Interviewer: The target is an RES domain-containing protein from Lactobacillaceae.

Target sequence: MAKNQQMGTNTSLYKPNEVNEKYHDGEETLFYSSLTKKTAKGVIKKRYEHACLIDFSDSKKLSSAIKDELNSKIIVSYQALKPLQ

Starting nanobody, numbered sequentially like the target: QVQLVESGGGLAQAGGSLRLSCAASGRTVRGALLAWFRQPPGKEREFVAAGLWYDPSTYYADSVKGRFTISRDNAKNTVYLQMNSLKPEDTAVYYCAALGFPPGDSSDDKDYWGQGTQVTVSS

Computed backbone of the complex, before any changes:
């Protein structure tokens, strides 16, 4: 076994469960984080077992300062997601 | 780029304790999911624990819940795994990971991994 090479092939970080199967890559959702301090809209970029990566570059509610600090990406738990209205 | 360096592994007796550290350098990992994984001998890598930056939410595999605690020190850009009540089945290489893209980089959603630290628990 190559020492670090199995990281990409043997380390699936997405393990389907009842919570994460409800969401899809590319889906728009509302999210909240203490880093953003407000609920905002973003796009699910990647799902993990217990959390997902959100791209919020198109958000109109979040400032350019927070977008620059976080490169418009954040990881949030699925429990921090809310349906679009 | 982000570099992750694990330390604190070693030999422990069953029932003992170890504290693993994962120091991040390079770009900040603020906003990333900070996680520990382990690979037992002859088995696939498995999830151990994860925490969110600035959010108190933590997540544990059932096999370690109540025995392991993930924590972080924001000033040192370091995440910890406190391992108590160690068992021989906790023997594995432990990996730290920063999942999702760190701030200040226009790159895609890359995951960053440490090189791992060996933990061996003897009976």
């Amino acid at each position: 076994m190559a020492k670090n090479q199995q990281m990409g092939t043997n380390t699936s970080l997405y393990k389907p469960n009842e919570v994460n199967e409800k969401y899809h890559d590319g889906e728009e959702t509302l999210f909240y984080s203490s880093l953003t301090k407000k609920t905002a809209k973003g796009v699910i970029k990647k799902r993990y077992e217990h959390a997902c990566l959100i791209d919020f570059s198109d958000s109109k509610k979040l400032s350019s300062a927070i977008k620059d600090e976080l490169n418009s990406k954040i990881i949030v738990s699925y429990q921090a997601l809310k349906p679009l209205q | 780029q982000v570099q992750l360096v694990e330390s604190g592994g070693g030999l422990a007796q069953a029932g003992g304790s170890l504290r693993l550290s994962c120091a991040a350098s390079g770009r900040t990992v603020r906003g990333a999911l900070l996680a520990w994984f382990r690979q037992p001998p002859g088995k696939e890598r498995e999830f151990v624990a994860a925490g969110l930056w600035y959010d108190p939410s933590t997540y544990y595999a059932d096999s370690v819940k109540g025995r392991f605690t993930i924590s972080r020190d924001n000033a040192k850009n370091t995440v910890y795994l406190q391992m108590n009540s160690l068992k021989p089945e906790d023997t594995a290489v432990y990996y730290c990971a920063a999942l999702g893209f760190p701030p200040g980089d226009s790159s895609d959603d890359k995951d960053y991994w440490g090189q791992g630290t060996q933990v061996t628990v003897s009976s």

Designer: All structures and binding effects here are computed, not measured.

Interviewer: Is G104D, in the binder's CDR3, favourable for binding?

Designer: It is predicted to be neutral. G104 only grazes target N71, and although the pose shifts, aspartate finds no lasting partner. The starting design remains the incumbent.

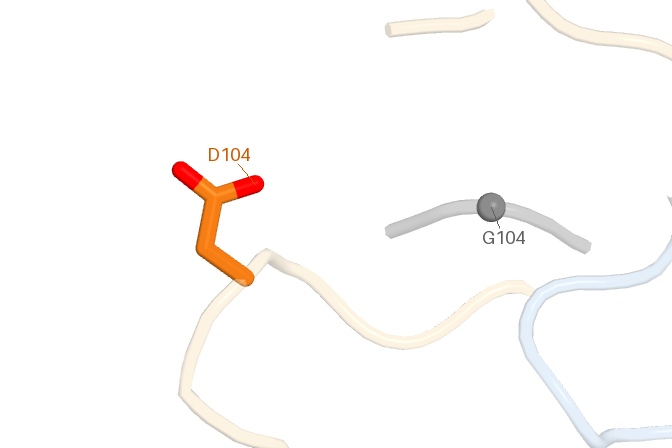
G104D with the old binder overlaid on the new pose, old residue gray and new orange; target residues, blue in close-ups, are too distant to appear. The close-ups each come from a single predicted structure, whose polar contacts are dashed; the description keeps to bonds found in a majority of the models.

Interviewer: How does D109P, also in CDR3, affect affinity?

Designer: There is no discernible predicted effect, so D109 stays. Proline rests against target L53 as aspartate does, suggesting the charge is dispensable. Binder R45 and W113 lose target M7 at no evident cost.

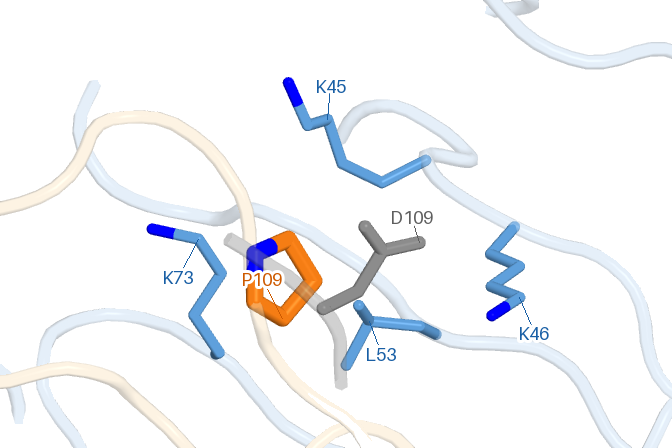
D109P with target K45, K46, L53 and K73.

Interviewer: Does L33Y/Y59H improve binding?

Designer: Yes, by prediction, and it becomes the incumbent. In CDR1, L33 meets only target I75, whereas tyrosine spans Y48, A51 and I75. In CDR2, H59 keeps the contact with target H50. The pose shifts: binder G31 loses its backbone hydrogen bond to I75, while binder Y54 and D55 gain target I74 and S33. Broader ring coverage may help, but neither replacement can be credited alone.

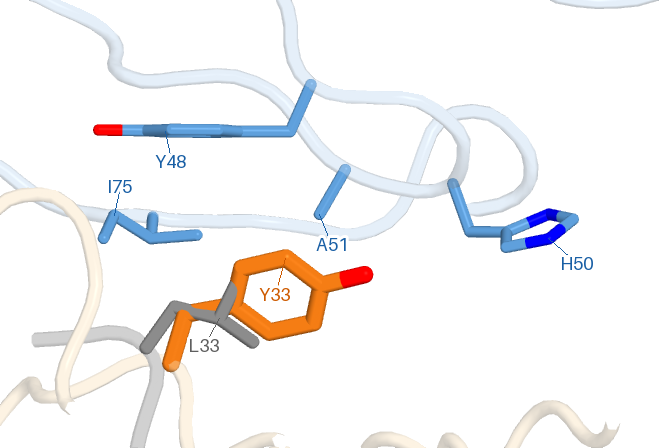
L33Y with target Y48, H50, A51 and I75.

Interviewer: Could L52F/D109P weaken the interaction?

Designer: Unlikely; predicted binding stays similar, and the incumbent stands. In CDR2, F52 adds target A51 and S77 to leucine's I75 and V76, while P109 keeps L53. The new contacts of binder Y54 and D55 disappear, perhaps cancelling any gain.

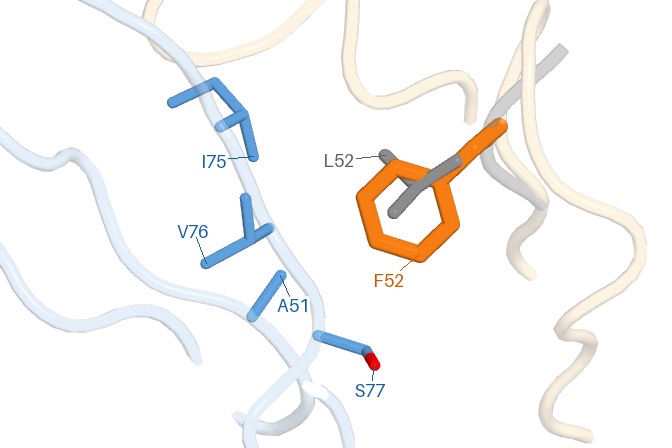
L52F with target A51, I75, V76 and S77.

Interviewer: Does Y33L/K110H hold the target more tightly?

Designer: Seemingly not; its predicted grip loosens, so it is dropped. No reliable pose emerges. Binder K110, in CDR3, has no persistent partner, so I suspect the loss of tyrosine's coverage of target Y48 and A51.

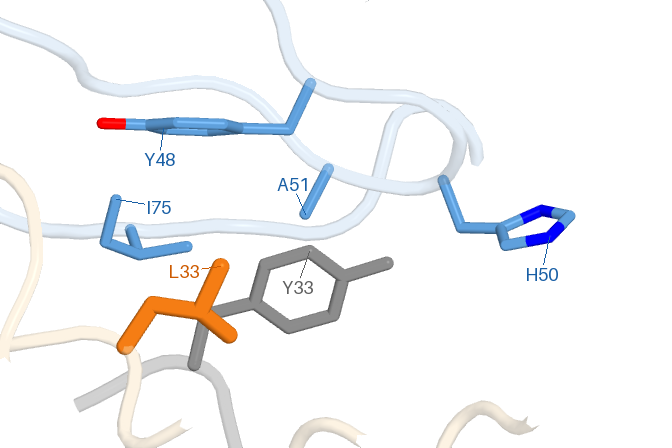
Y33L with target Y48, H50, A51 and I75.

Interviewer: Is L99F, in CDR3, a favourable change?

Designer: No, it is predicted to be unfavourable, and L99 stays. Leucine lies against target Y48, whereas the phenylalanine design cannot be placed with confidence. A rigid ring may fit that space poorly.

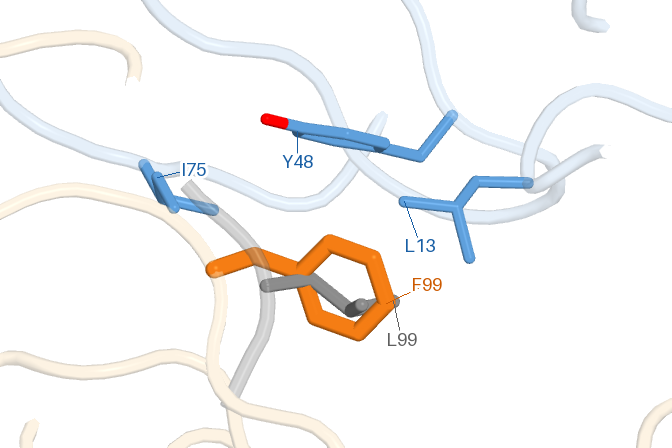
L99F with target L13, Y48 and I75.

Interviewer: What does Y33F/K110Y do to affinity?

Designer: Predicted affinity falls sharply, and the design is discarded with its pose uncertain. Phenylalanine lacks only the hydroxyl of the tyrosine covering target Y48, A51 and I75. That group shows no hydrogen bond, and K110 changes too, so the contacts leave this unexplained.

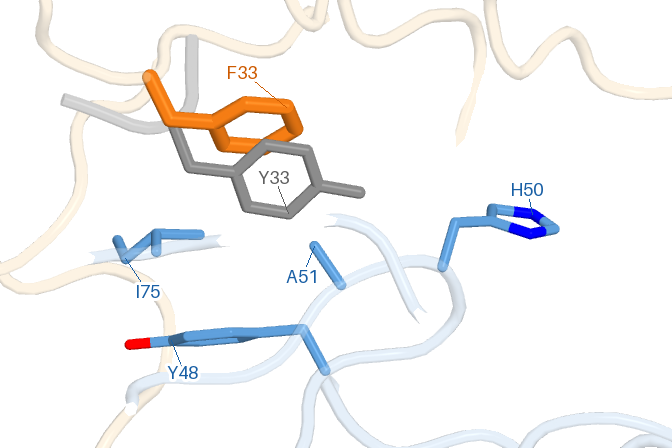
Y33F overlaid on the incumbent's pose, with target Y48, H50, A51 and I75.

Interviewer: Does S106N, in CDR3, improve binding?

Designer: No, it is roughly neutral in the model, so S106 stays. Both small polar side chains merely brush target N71.

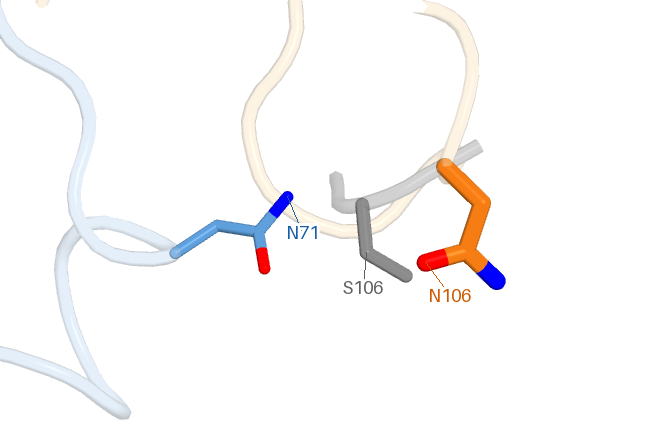
S106N with target N71.

Interviewer: Could Y33V/D111L weaken the interaction?

Designer: Yes, it is expected to, and it is dropped without a dependable pose. Valine is much shorter than Y33. In CDR3, leucine cannot reproduce D111's salt bridge to target K46 or its hydrogen bond to Y48. Either loss could matter.

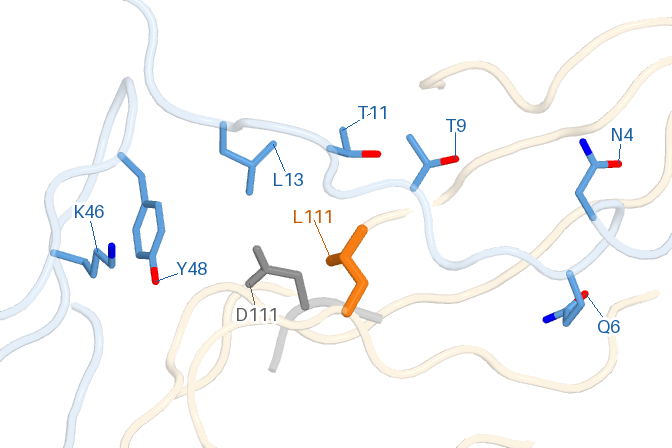
D111L with target residues including Q6, K46 and Y48.

Interviewer: Does D109Y hold on more tightly?

Designer: Seemingly yes; the predicted gain makes it the incumbent. Tyrosine keeps target L53 and adds K46, both in strands. Its ring can lie along lysine's hydrocarbon stem, a reach that aspartate and proline probably lack.

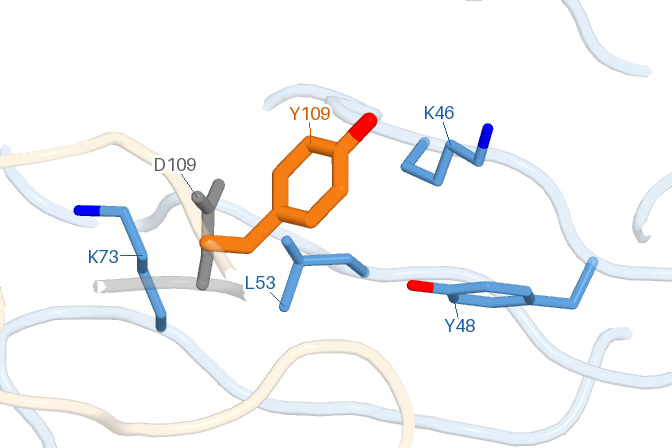
D109Y with target K46, Y48, L53 and K73.

Interviewer: Is Y33Q/D111W favourable?

Designer: No, the prediction is unfavourable, and the incumbent stays. Q33 retains only target I75, and W111 gives up Y48 and just skims T11. The binder shifts, gaining CDR1 contacts around target D68 and L70 but losing framework contacts with L13 and H50. Both replacements abandon Y48, which may explain the decline.

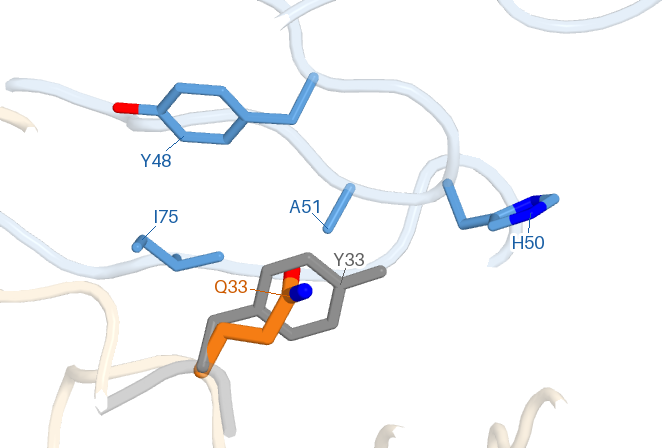
Y33Q with target Y48, H50, A51 and I75.

Interviewer: How does Y54S/H59R, in CDR2, affect affinity?

Designer: Computed affinity drops steeply, so neither is kept. Serine preserves the backbone hydrogen bond to target S34 and the L35 contact, but loses tyrosine's contact with I74 and hydrogen bond to the I75 backbone. Binder D55 also releases S33 and S34. R59 still meets target H50, so I suspect the missing tyrosine, though it isn't isolated.

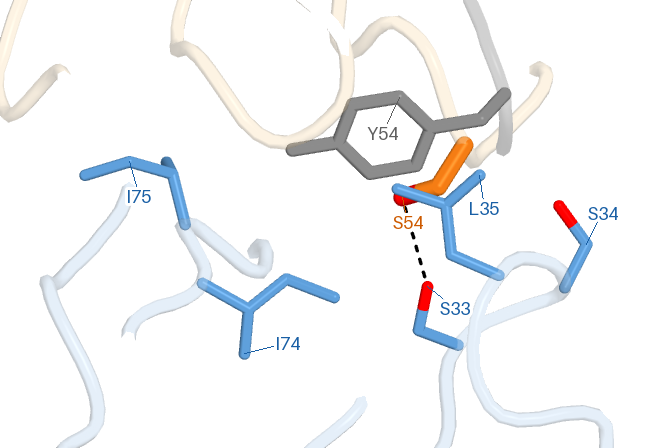
Y54S with target S33, S34, L35, I74 and I75.

Interviewer: Does L99E improve binding?

Designer: No, predicted binding is much worse, and L99 stays. No trustworthy pose results. Putting a charge where leucine meets target Y48 is probably costly; given L99F, both shape and nonpolar character seem to matter.

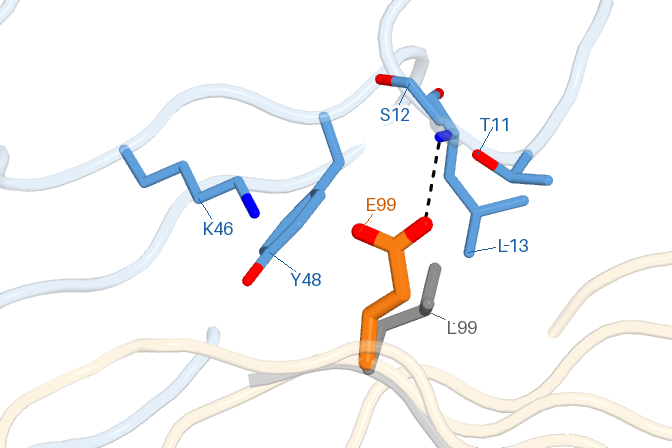
L99E with target residues including L13, K46 and Y48.

Interviewer: Could L52V weaken the interaction?

Designer: Unlikely; modelled binding stays similar, and L52 remains. Leucine sits against target I75 and V76, while the shorter valine hardly reaches A51 and I75. Binder P102 picks up target N71. Close packing at position 52 appears optional.

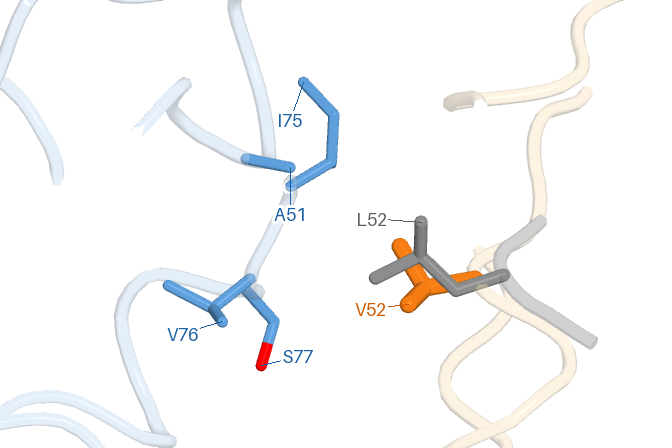
L52V with target A51, I75, V76 and S77.

Interviewer: Does G31Y, in CDR1, tighten the grip?

Designer: Seemingly yes, by prediction, and it becomes the incumbent. Glycine scarcely meets target L35. Tyrosine lies against L35 and L70 and hydrogen-bonds to E69. A ring with a polar tip plausibly suits leucines beside a glutamate.

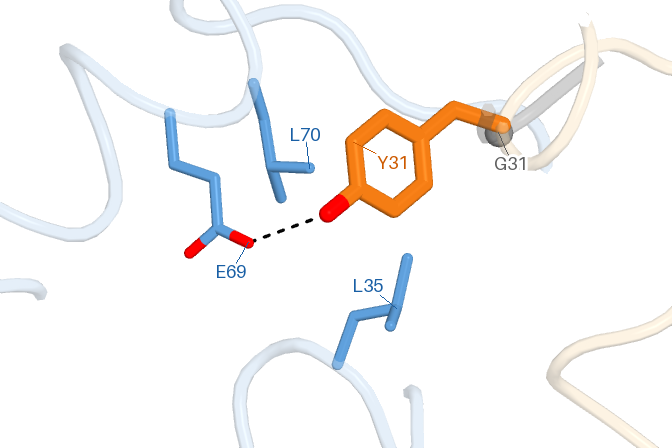
G31Y with target L35, E69 and L70.

Interviewer: Is L99W/D108E favourable?

Designer: No, it is computed to be unfavourable and is dropped. Tryptophan keeps target Y48 and adds a hydrogen bond to it, but the pose shifts. Binder G100 loses its backbone bond to Y48, and Y109 loses target K46. Neither residue at CDR3 position 108 has a stable partner, so tryptophan's bulk is the likelier cause.

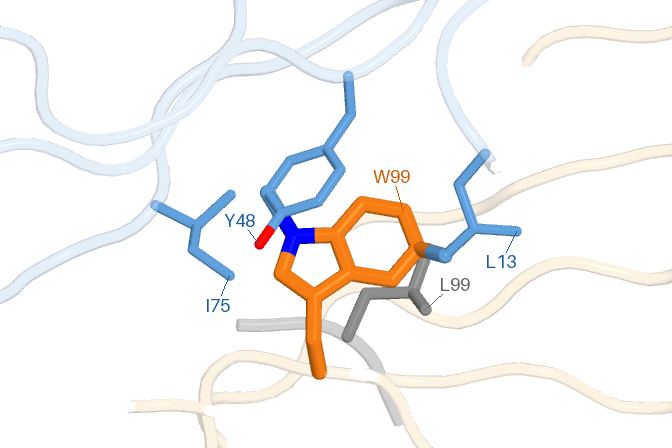
L99W with target L13, Y48 and I75.

Interviewer: What does S57T/G100Y do to affinity?

Designer: Predicted affinity increases, making this the incumbent. In CDR2, T57 settles against target S77, which serine only grazes. In CDR3, Y100 covers the hydrophobic L53 and I75. As the pose shifts, the backbone bond to target Y48 passes from binder G100 to L99, and Y109 gains one to K46. Binder D111 loses K46 and Y48. Added packing may outweigh that loss, though the replacements' shares are unknown.

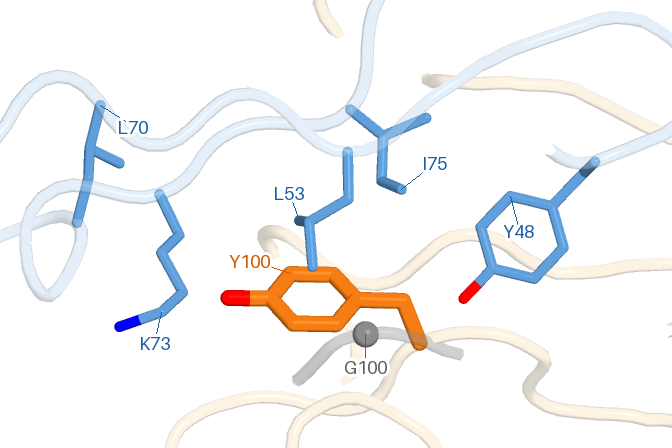
G100Y with target Y48, L53, L70, K73 and I75.

Interviewer: Does H59W improve binding?

Designer: No, modelled binding is far worse, so H59 stays. Tryptophan keeps target H50 and adds S77, and binder D111 regains its bonds. But in the shifted pose, binder L52 loses I75, and Y54 loses I74 and its backbone bond to S34. The large ring may displace CDR2.

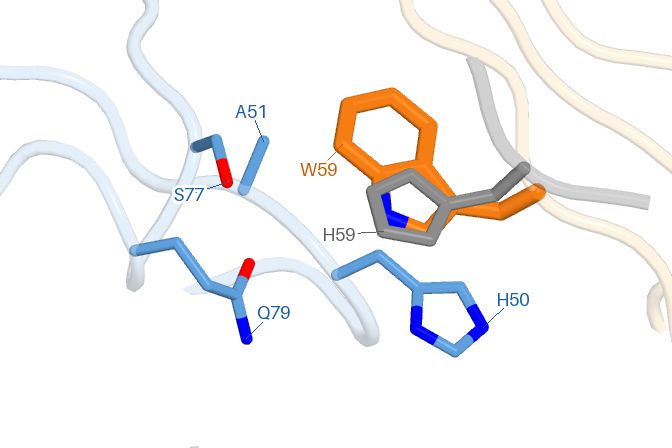
H59W with target H50, A51, S77 and Q79.

Interviewer: Could L99W/K110E weaken the interaction?

Designer: Yes, it is predicted to weaken it greatly, and it is dropped. W99 keeps target L13 and Y48 but loses the backbone bond to Y48. The pose shifts, taking binder Y100 off L53 and I75 and reducing Y31's contact with E69. E110, like lysine, has no regular partner. Crowding at 99 is plausible, though the charge reversal could contribute.

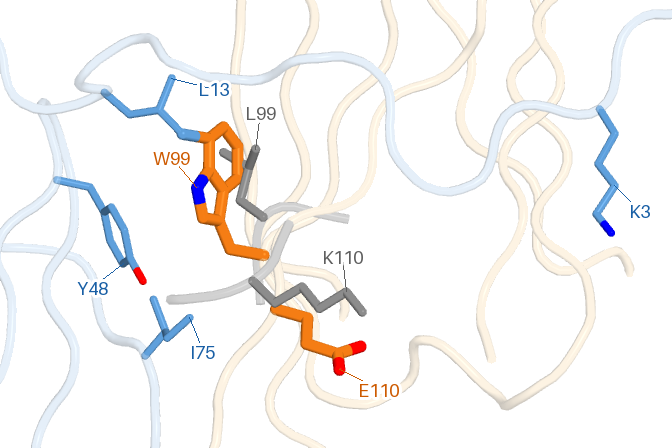
L99W/K110E with target K3, L13, Y48 and I75.

Interviewer: Which design is best overall?

Designer: The one carrying G31Y/L33Y/S57T/Y59H/G100Y/D109Y. It is predicted to bind far better than the start, with a confidently modelled interface.

Final sequence: QVQLVESGGGLAQAGGSLRLSCAASGRTVRYAYLAWFRQPPGKEREFVAAGLWYDPTTHYADSVKGRFTISRDNAKNTVYLQMNSLKPEDTAVYYCAALYFPPGDSSDYKDYWGQGTQVTVSS

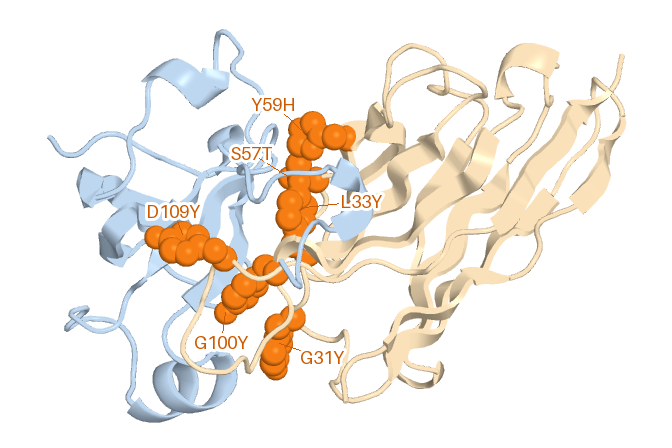
The final complex, target pale blue and binder pale orange, with side chains that differ from the start as orange spheres.

Interviewer: What does this target want from a binder?

Designer: The predictions favor tyrosines that cover hydrophobic surface and reach nearby polar groups. Binder Y31 meets target L35, E69 and L70; Y33 spans Y48, A51 and I75; Y54 joins S34, L35, I74 and I75; Y100 covers L53 and I75; and Y109 lies along K46. Among these, only the gains at 31 and 109 come from single replacements.

Around them, the models favor leucine at binder position 99, against target L13 and Y48, and histidine at 59, against H50. Binder D55 supplies hydrogen bonds to target S33 and S34, T57 meets S77, and D108 forms a salt bridge with K73. Positions 52, 104 and 106 tolerate the replacements tried.

The predictions argue against bulky rings or glutamate at 99 and tryptophan at 59. Every design that gives up Y33 or Y54 also fares worse, though always with a second replacement. Extra contacts seem to help when the neighbouring side chains and backbone keep a good fit to the target.